# A nanobody on the helical face of a bAvd-like protein

The surface this nanobody covered was a stretch of helices on a bAvd-like domain-containing protein from Gammaproteobacteria, where aromatic and aliphatic side chains lay among amides and acids. All structures were computed, and every effect on binding came from a calculation on the interface, not from an experiment.

Target sequence: MSRQYRDAIISSEQMQIIKKFDTVVNYIYPIMQNAPRVHAVLRDKIINALFEQVDLFIKAGKSGQKSKLYLCDAGLANLRYLIRFATKSAQKIFTPRQHAVALTRISECGSMLNSWINKSK

Starting nanobody (VHH): EVQLQASGGGLVQAGGSLRLSCAASRSISGFFVMGWYRQAPGKQRELVASIFLFGLTEYPDSVKGRFAISRDNAENTVYLQMNSLKPEDTAVYYCNTYVYKMGNFWGQGTQVTVSS

The predicted pose of the binder on its target:
Amino acid sequence: MSRQYRDAIISSEQMQIIKKFDTVVNYIYPIMQNAPRVHAVLRDKIINALFEQVDLFIKAGKSGQKSKLYLCDAGLANLRYLIRFATKSAQKIFTPRQHAVALTRISECGSMLNSWINKSK
Amino acid sequence: EVQLQASGGGLVQAGGSLRLSCAASRSISGFFVMGWYRQAPGKQRELVASIFLFGLTEYPDSVKGRFAISRDNAENTVYLQMNSLKPEDTAVYYCNTYVYKMGNFWGQGTQVTVSS
Repeated sequence: MSRQYRDAIISSEQMQIIKKFDTVVNYIYPIMQNAPRVHAVLRDKIINALFEQVDLFIKAGKSGQKSKLYLCDAGLANLRYLIRFATKSAQKIFTPRQHAVALTRISECGSMLNSWINKSK
Repeated sequence: EVQLQASGGGLVQAGGSLRLSCAASRSISGFFVMGWYRQAPGKQRELVASIFLFGLTEYPDSVKGRFAISRDNAENTVYLQMNSLKPEDTAVYYCNTYVYKMGNFWGQGTQVTVSS
């Protein structure tokens, strides 16, 4: 019961975070596809970082290792940095409102991840 | 490399329906996003529907409730069902996919014209 219980809890947290993160991807992706061509490298870096985050969430749920959860947190921090960089006046890929919406959705994932980390003691 | 072929456009009266298809030239493995965009003359290209790995869909308010994106995994095809069409939906419609580590791919446009 305890092993099945822990596996179910980890799977539930993984599923909930991935569902929430899907809203992050669906918000950011169309914005990236409308970025000026001069920013194609930054666009691709941001889109690839979104997919890497999903992979990190999957691996954390499969392994059950707390170190994998900390990698998820580092990945979210990297996304926040890239989005801030893309919002800066030189790039202007995100409007200030788009930046705020993206950060809010990422923060919701961060809150779920913090709860997951605390439960995995 | 992925080639995308968009089809299903045409002329339709206001209130009518069309179904667009976007077929990929090969099976896409791994993580990807697929979506439909449209561009009318003199306007910026805009998203009309997207679908991600776990089936979550997104639509702008201008088409929400009228358009539906769906995917046939066995055929590597994404569809856009367009109902209750309006003259302002007139545009060239493009499909797009981004495949993790493979890159960004766009289909050729298909014209949709909605007459009053």

Numbering runs sequentially along each chain, without an antibody scheme. A script chose the swaps, all in the binder, and each candidate was built on the best design so far, called the baseline.

## CDR3 and its neighbors across the helices

The first candidate paired p.Leu56Val with p.Tyr98Thr. In CDR2, Leu56 had rested against target Asp22. In CDR3, Tyr98 had lain against target Tyr29, Asp44, Ile47, Asn48 and Phe51, hydrogen-bonding to Asn48 and, through its backbone, to Tyr29. The substitutions sharply reduced predicted affinity. No reliable binding arrangement emerged, perhaps because threonine could not span the same surface.

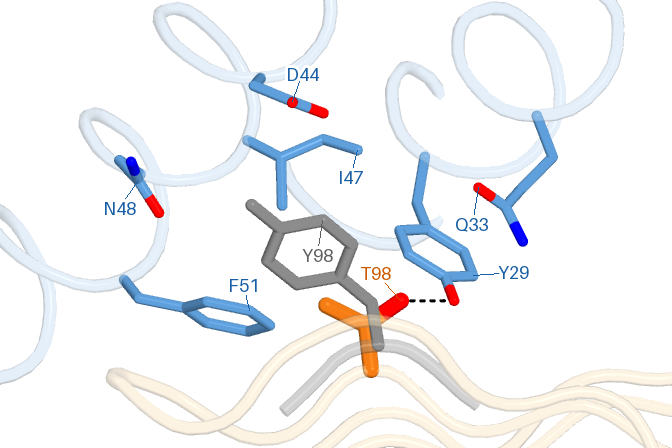
The p.Tyr98Thr swap near target Tyr29, Asn48 and Phe51, with the old side chain gray, the new one orange and target residues blue. Only one of the repeated predictions is pictured each time, with dashes for its possible hydrogen bonds; the text counts only contacts that most of the models share.

Next, p.Phe31Leu changed a CDR1 ring that touched target Phe51, Asp55 and Ile58, while p.Tyr98Asn changed the tyrosine beside target Tyr29. The computed effect on binding was strongly detrimental. The binder could not be placed with confidence, and losing both rings may have cost too much nonpolar contact.

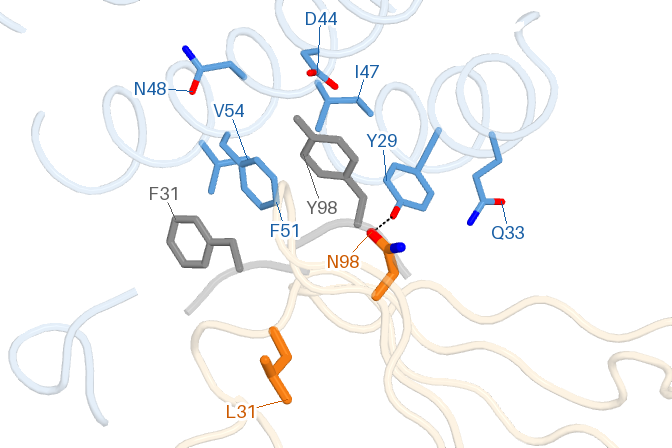
The p.Tyr98Asn and p.Phe31Leu swaps with target Tyr29, Asn48, Phe51 and Val54.

Another candidate combined p.Tyr98Leu, at the same broad contact, with p.Asn104Asp, where the CDR3 amide had hydrogen-bonded to target Gln33. Introducing them greatly decreased predicted affinity. The model settled on no trustworthy complex. Leucine lacks tyrosine's hydroxyl and aspartate lacks asparagine's hydrogen-bond donor, so either could have mattered.

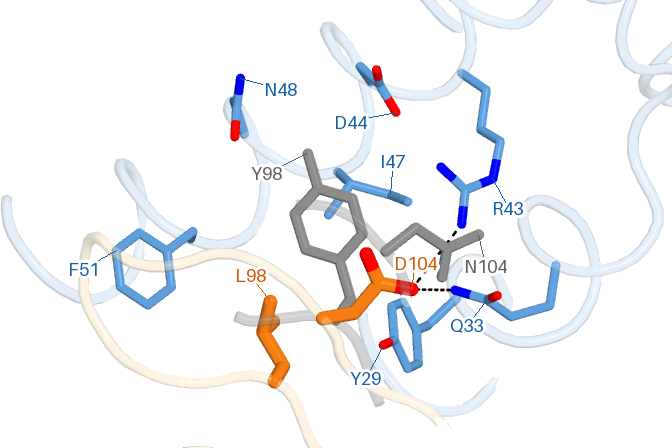
The p.Tyr98Leu and p.Asn104Asp swaps with target Tyr29, Gln33, Arg43 and Asn48.

## CDR1, CDR2 and the target's amino-terminal side

The swaps p.Val33Ile and p.Phe54Leu altered a CDR1 valine touching target Tyr29 and Phe51 and a CDR2 ring touching target Ile18. Our model suggested that they enhanced recognition of the target, and this candidate became the baseline. Ile33 kept the valine's partners, while Leu54 reached target Ile9 as well as Ile18. Elsewhere, binder Phe31 lost its contacts, Phe32 met target Phe51, and the backbone of Lys101 bonded to target Asn48. The loops may have settled into a closer fit, though neither swap could be credited alone.

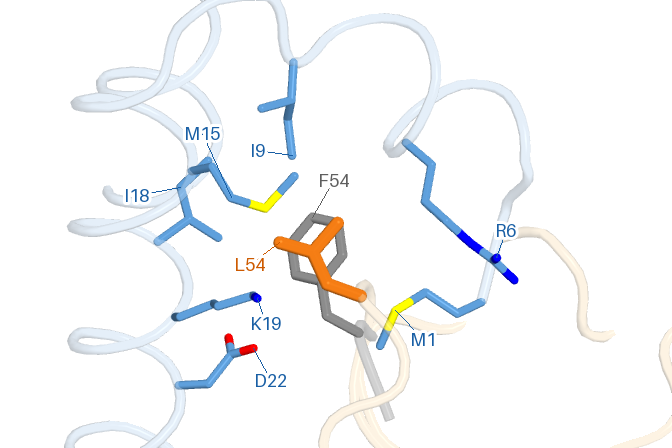
The p.Phe54Leu swap among target Arg6, Ile9, Met15 and Ile18.

Then came p.Ile33Gly and p.Ser50Tyr. Ile33 had pressed against target Tyr29 and Phe51, and Ser50 in CDR2 had hydrogen-bonded to target Asn26. Predicted binding strength seemed far lower than for the baseline. No dependable structure resulted. Glycine probably left a hollow, and tyrosine may have crowded a site that accommodated serine.

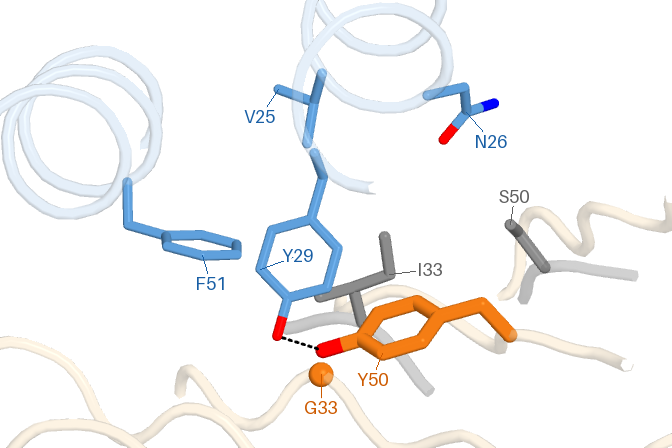
The p.Ile33Gly and p.Ser50Tyr swaps with target Val25, Asn26, Tyr29 and Phe51.

Within CDR2, p.Leu53Ile and p.Leu56Ser replaced leucines that touched target Tyr5 and Asp22, respectively. The modelled effect on binding was positive, and both swaps were carried forward. Ile53 stayed on Tyr5, while Ser56 hydrogen-bonded to Asp22. A hydroxyl plausibly suited that carboxylate better than a hydrocarbon had, although the isoleucine may also have contributed.

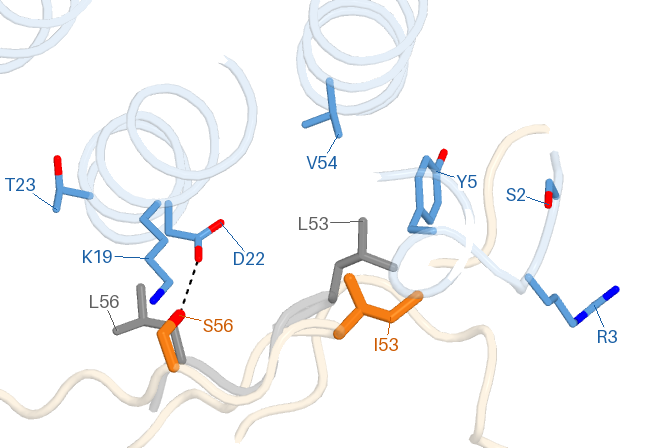
The p.Leu53Ile and p.Leu56Ser swaps with target Tyr5, Lys19 and Asp22.

The following candidate carried p.Leu54Val and p.Thr97Phe. Leu54 now lay against target Arg6 and Ile9, with a backbone bond to Arg6, while Thr97 in CDR3 only grazed target Tyr29. The substitutions reduced predicted affinity substantially. Val54 touched target Met15 and Ile18 instead, Phe97 found no steady partner, and binder Tyr98 lost hydrogen bonds to target Tyr29 and Asp44. The new ring may have disturbed CDR3 without offering anything in return.

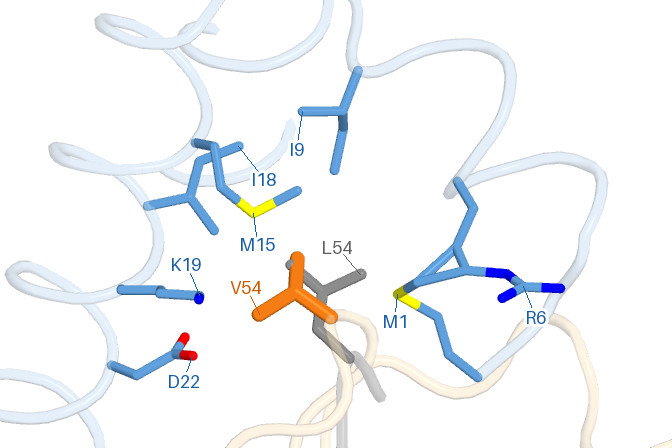
The p.Leu54Val swap among target Arg6, Ile9, Met15 and Ile18.

## CDR3 and the target's polar side chains

With p.Glu58Asn and p.Lys101Arg, the changes fell on a CDR2 glutamate touching target Asn26 and a CDR3 lysine whose backbone bonded to target Asn48. The computed effect on binding was roughly neutral, so the baseline stood. Both contacts survived, and Arg101 added a salt bridge to target Glu52. Losses elsewhere, including binder Ser50's bond to Asn26, may have offset it.

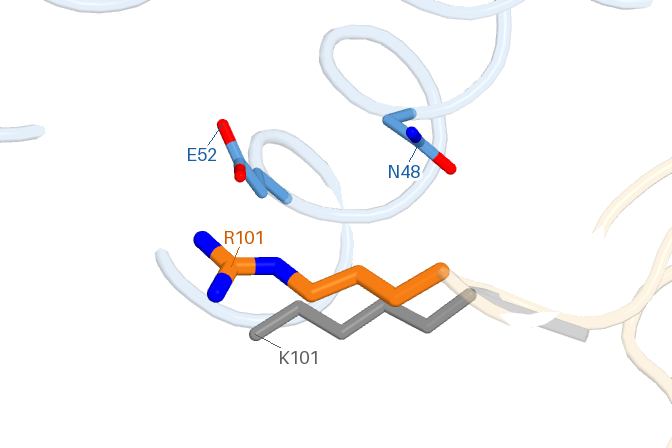
The p.Lys101Arg swap beside target Asn48 and Glu52.

The pair p.Tyr98Gln and p.Tyr100Trp replaced the tyrosine between target Tyr29 and Asp44 and a second CDR3 tyrosine, which touched target Asn48, Phe51 and Glu52 and hydrogen-bonded to Glu52. Introducing them decreased predicted affinity considerably. The binder's placement was uncertain. Glutamine offers no ring, and tryptophan's larger one may not have reproduced the bond to Glu52.

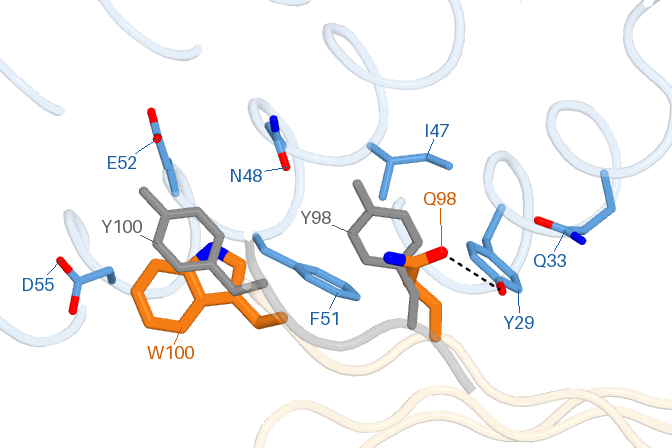
The p.Tyr98Gln and p.Tyr100Trp swaps with target Tyr29, Asn48, Phe51 and Glu52.

Next, p.Tyr98Leu returned alongside p.Lys101His, changing two binder residues that both met target Asn48. Our model suggested that they severely hindered recognition. It gave no credible complex to inspect. Because Lys101 had bonded through its backbone, the lost tyrosine seemed the likelier cause, without being isolated.

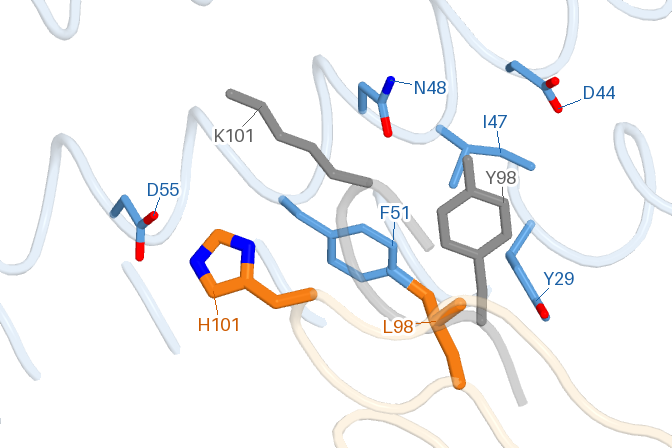
The p.Tyr98Leu and p.Lys101His swaps with target Tyr29, Asp44, Asn48 and Phe51.

Another candidate joined p.Tyr98Ser, again at the contact spanning target Tyr29 to Phe51, with p.Val99Gln, where the valine had no steady partner. Predicted binding strength seemed about level with the baseline, which was retained. The binder shifted: Ser98 hydrogen-bonded to Tyr29 and touched Phe51, Gln99 brushed Phe51, and binder Phe31 took over from Phe32 against target Phe51 and Val54. Tyr98 was therefore replaceable, apparently when a different arrangement could compensate.

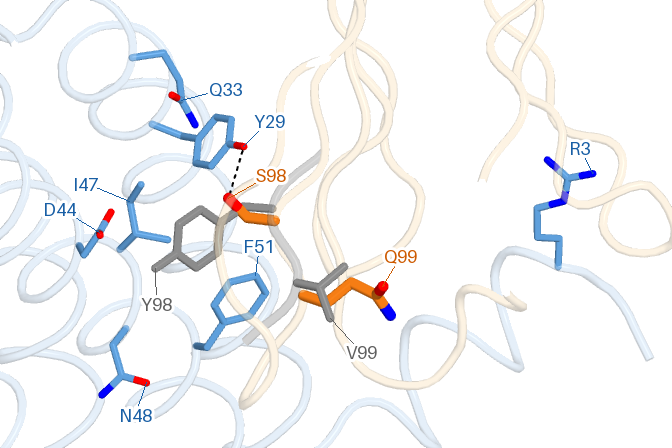
The p.Tyr98Ser and p.Val99Gln swaps with target Tyr29, Asp44, Asn48 and Phe51.

The swap p.Arg26Thr, at a CDR1 position without lasting target contact, accompanied p.Lys101Arg, at the backbone link to target Asn48. The modelled effect on binding was essentially neutral, and neither was kept. Thr26 made no steady contact either, and Arg101 only skimmed Asn48. Its earlier salt bridge to target Glu52 did not recur, suggesting that this was an unreliable contact.

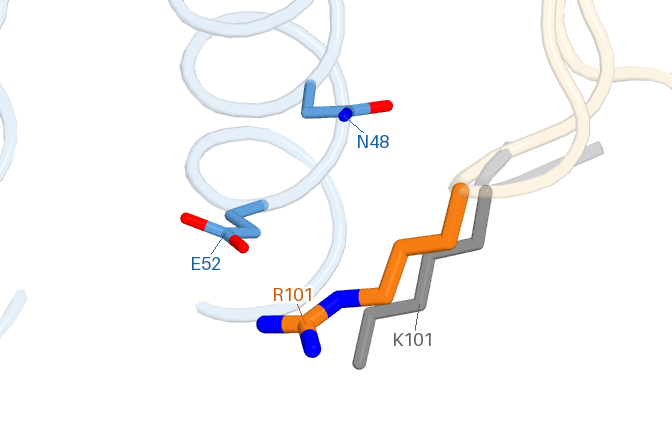
The p.Lys101Arg swap with target Asn48 and Glu52.

Then p.Lys101Asn and p.Asn104Leu changed the CDR3 residues bonded to target Asn48 and Gln33, respectively. These substitutions markedly reduced predicted affinity. No convincing bound structure appeared. Leucine's side chain cannot hydrogen-bond to Gln33, which offered one possible explanation.

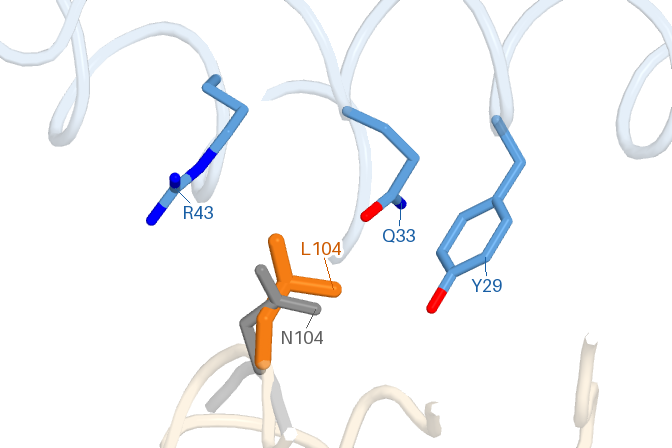
The p.Asn104Leu swap near target Tyr29, Gln33 and Arg43.

## The nonpolar patch around target Phe51

One candidate combined p.Phe32Leu with p.Leu54Trp. Phe32 in CDR1 had covered target Val25, Phe51 and Val54, while binder Leu54 had met target Arg6 and Ile9. The computed effect on binding was highly unfavorable. Leu32 retained only Phe51, and Trp54 lay against target Ile18 and Val54, without the backbone bond to Arg6. The bulky indole may have pulled CDR2 out of position.

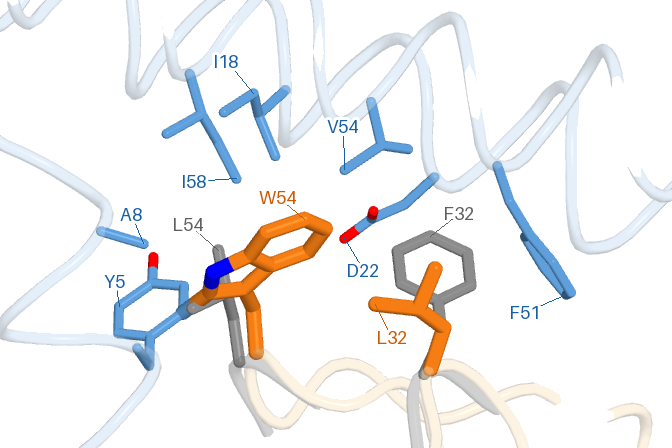
The p.Leu54Trp and p.Phe32Leu swaps with target Tyr5, Ile18, Phe51 and Val54.

In CDR3, p.Asn96Arg replaced an amide hydrogen-bonded to target Tyr29, and p.Tyr100Ile replaced the tyrosine on target Asn48, Phe51 and Glu52. Introducing them cut predicted affinity steeply. The resulting placement could not be trusted. Arginine may have been too long for its site, and isoleucine had no way to bond to Glu52.

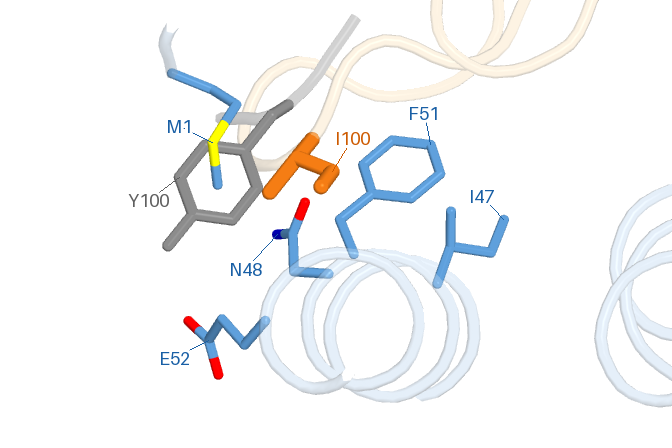
The p.Tyr100Ile swap near target Asn48, Phe51 and Glu52, with the variant laid onto the earlier design's pose.

The swaps p.Phe32Val and p.Tyr98Leu exchanged two rings that both leaned on target Phe51. Our model suggested that they greatly hindered recognition. The binder again found no well-defined position, possibly because the smaller side chains together left too much of this patch uncovered.

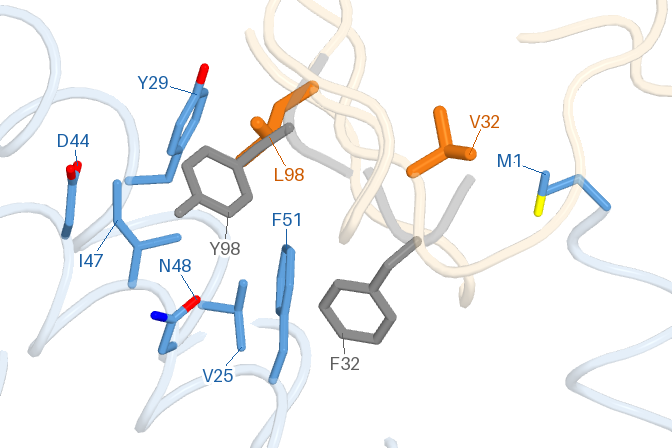
The p.Tyr98Leu and p.Phe32Val swaps with target Val25, Tyr29, Ile47 and Phe51.

## CDR2 and the helix bearing target Asp22

Next, p.Phe32Leu, at the contact with target Val25, Phe51 and Val54, was paired with p.Phe52Leu, where the CDR2 ring touched target Asp22, Val25 and Asn26. Predicted binding strength seemed on a par with the baseline, which stayed in place. Leu32 again touched only Phe51, while Leu52 kept the ring's partners. Neither ring appeared indispensable, which cast more suspicion on Trp54 in the earlier pairing with Leu32.

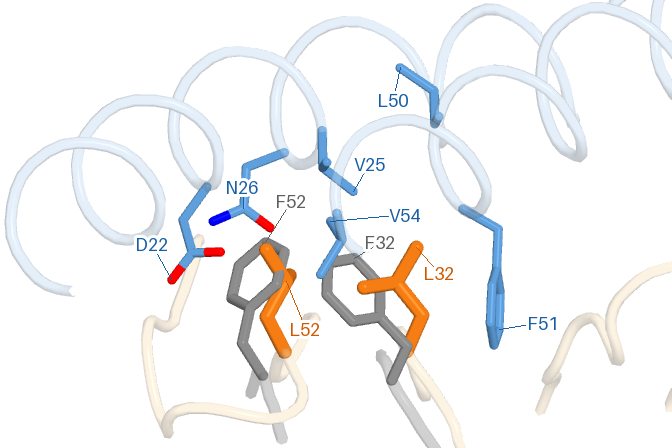
The p.Phe52Leu and p.Phe32Leu swaps with target Asp22, Val25, Asn26 and Phe51.

The swaps p.Leu54Glu and p.Tyr98Arg put charges where leucine had met target Arg6 and Ile9 and tyrosine had stretched from target Tyr29 to Phe51. The modelled effect on binding was strongly negative. The binder sat differently, with Glu54 forming a salt bridge to target Lys19, and Arg98 forming one to target Asp22 while touching Phe51. These ion pairs apparently could not repay the lost packing.

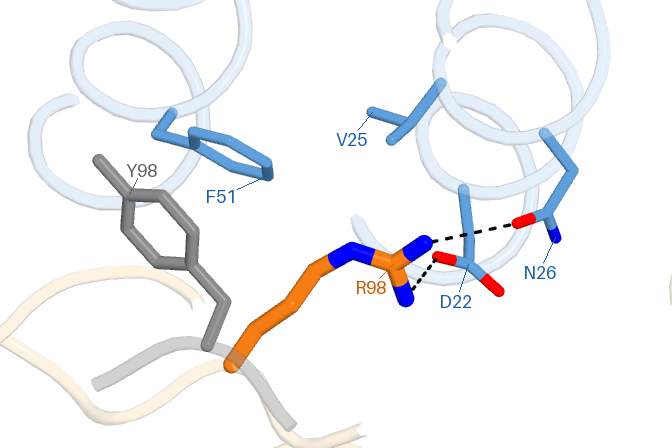
The p.Tyr98Arg swap with target Asp22, Val25, Asn26 and Phe51, with the old binder laid onto the new pose.

Another CDR2 candidate carried p.Phe52Asn and p.Glu58Asn, replacing the ring against target Asp22, Val25 and Asn26 and the glutamate against Asn26. The substitutions enhanced predicted affinity, making this the new baseline. Asn52 hydrogen-bonded to Asp22 and Asn58 to the backbone of Asn26, while binder Phe32 gained target Ile47 and Leu50 but left Val54. Small amides probably suited this polar stretch. Asn58 had appeared before in a neutral pair, hinting that Asn52 or the combination mattered.

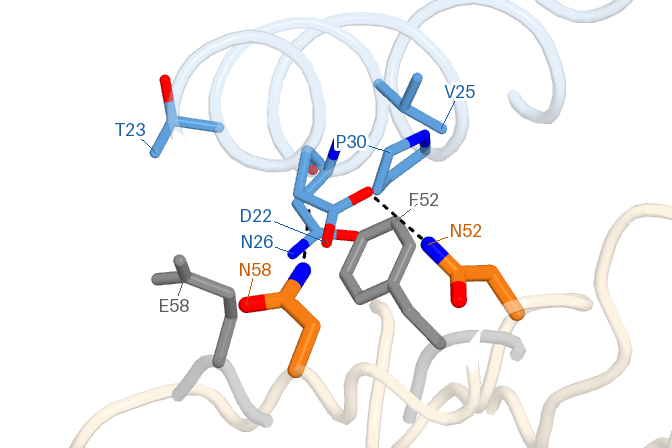
The p.Phe52Asn and p.Glu58Asn swaps with target Asp22, Val25, Asn26 and Pro30.

## The whole interface

That candidate was the best overall, with a confidently modelled interface and predicted binding far better than at the start. It carried p.Val33Ile, p.Phe52Asn, p.Leu53Ile, p.Phe54Leu, p.Leu56Ser and p.Glu58Asn.

Final sequence: EVQLQASGGGLVQAGGSLRLSCAASRSISGFFIMGWYRQAPGKQRELVASINILGSTNYPDSVKGRFAISRDNAENTVYLQMNSLKPEDTAVYYCNTYVYKMGNFWGQGTQVTVSS

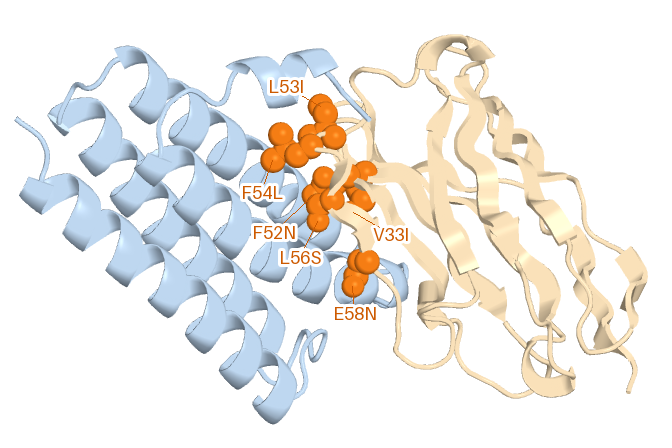
The final complex, with the target pale blue, the binder pale orange and side chains that differ from the start as orange spheres.

The predictions favored keeping the original CDR3. Binder Tyr98 spanned target Tyr29, Asp44, Ile47 and Asn48, and Tyr100 covered target Phe51 while bonding to Glu52. The amides of binder Asn96 and Asn104 engaged target Tyr29 and Gln33. Framework residues Tyr37, Arg45, Leu47 and Trp106, never varied, covered the patch around target Pro30, Gln33 and Asn34.

In CDR1 and CDR2, the predictions favored matching each side chain to the local surface. That meant nonpolar bulk at binder positions 32 and 33, against target Val25, Tyr29, Ile47, Leu50 and Phe51, and medium aliphatic residues at 53 and 54, against target Tyr5. Toward target Asp22 and Asn26, they favored small polar residues at binder positions 52, 56 and 58, although Ser56 no longer showed a contact in the final model.

Because swaps came in pairs, the warnings remained inferences. The predictions disfavored replacing either CDR3 tyrosine, with the shifted Ser98 candidate only breaking even. They also went against candidates that lost the amide at 96 or 104, combined glycine at 33 with tyrosine at 50, or put valine, tryptophan or glutamate at 54. New salt bridges never accompanied a predicted gain; the computed preference was for close nonpolar packing bordered by short hydrogen-bonding side chains.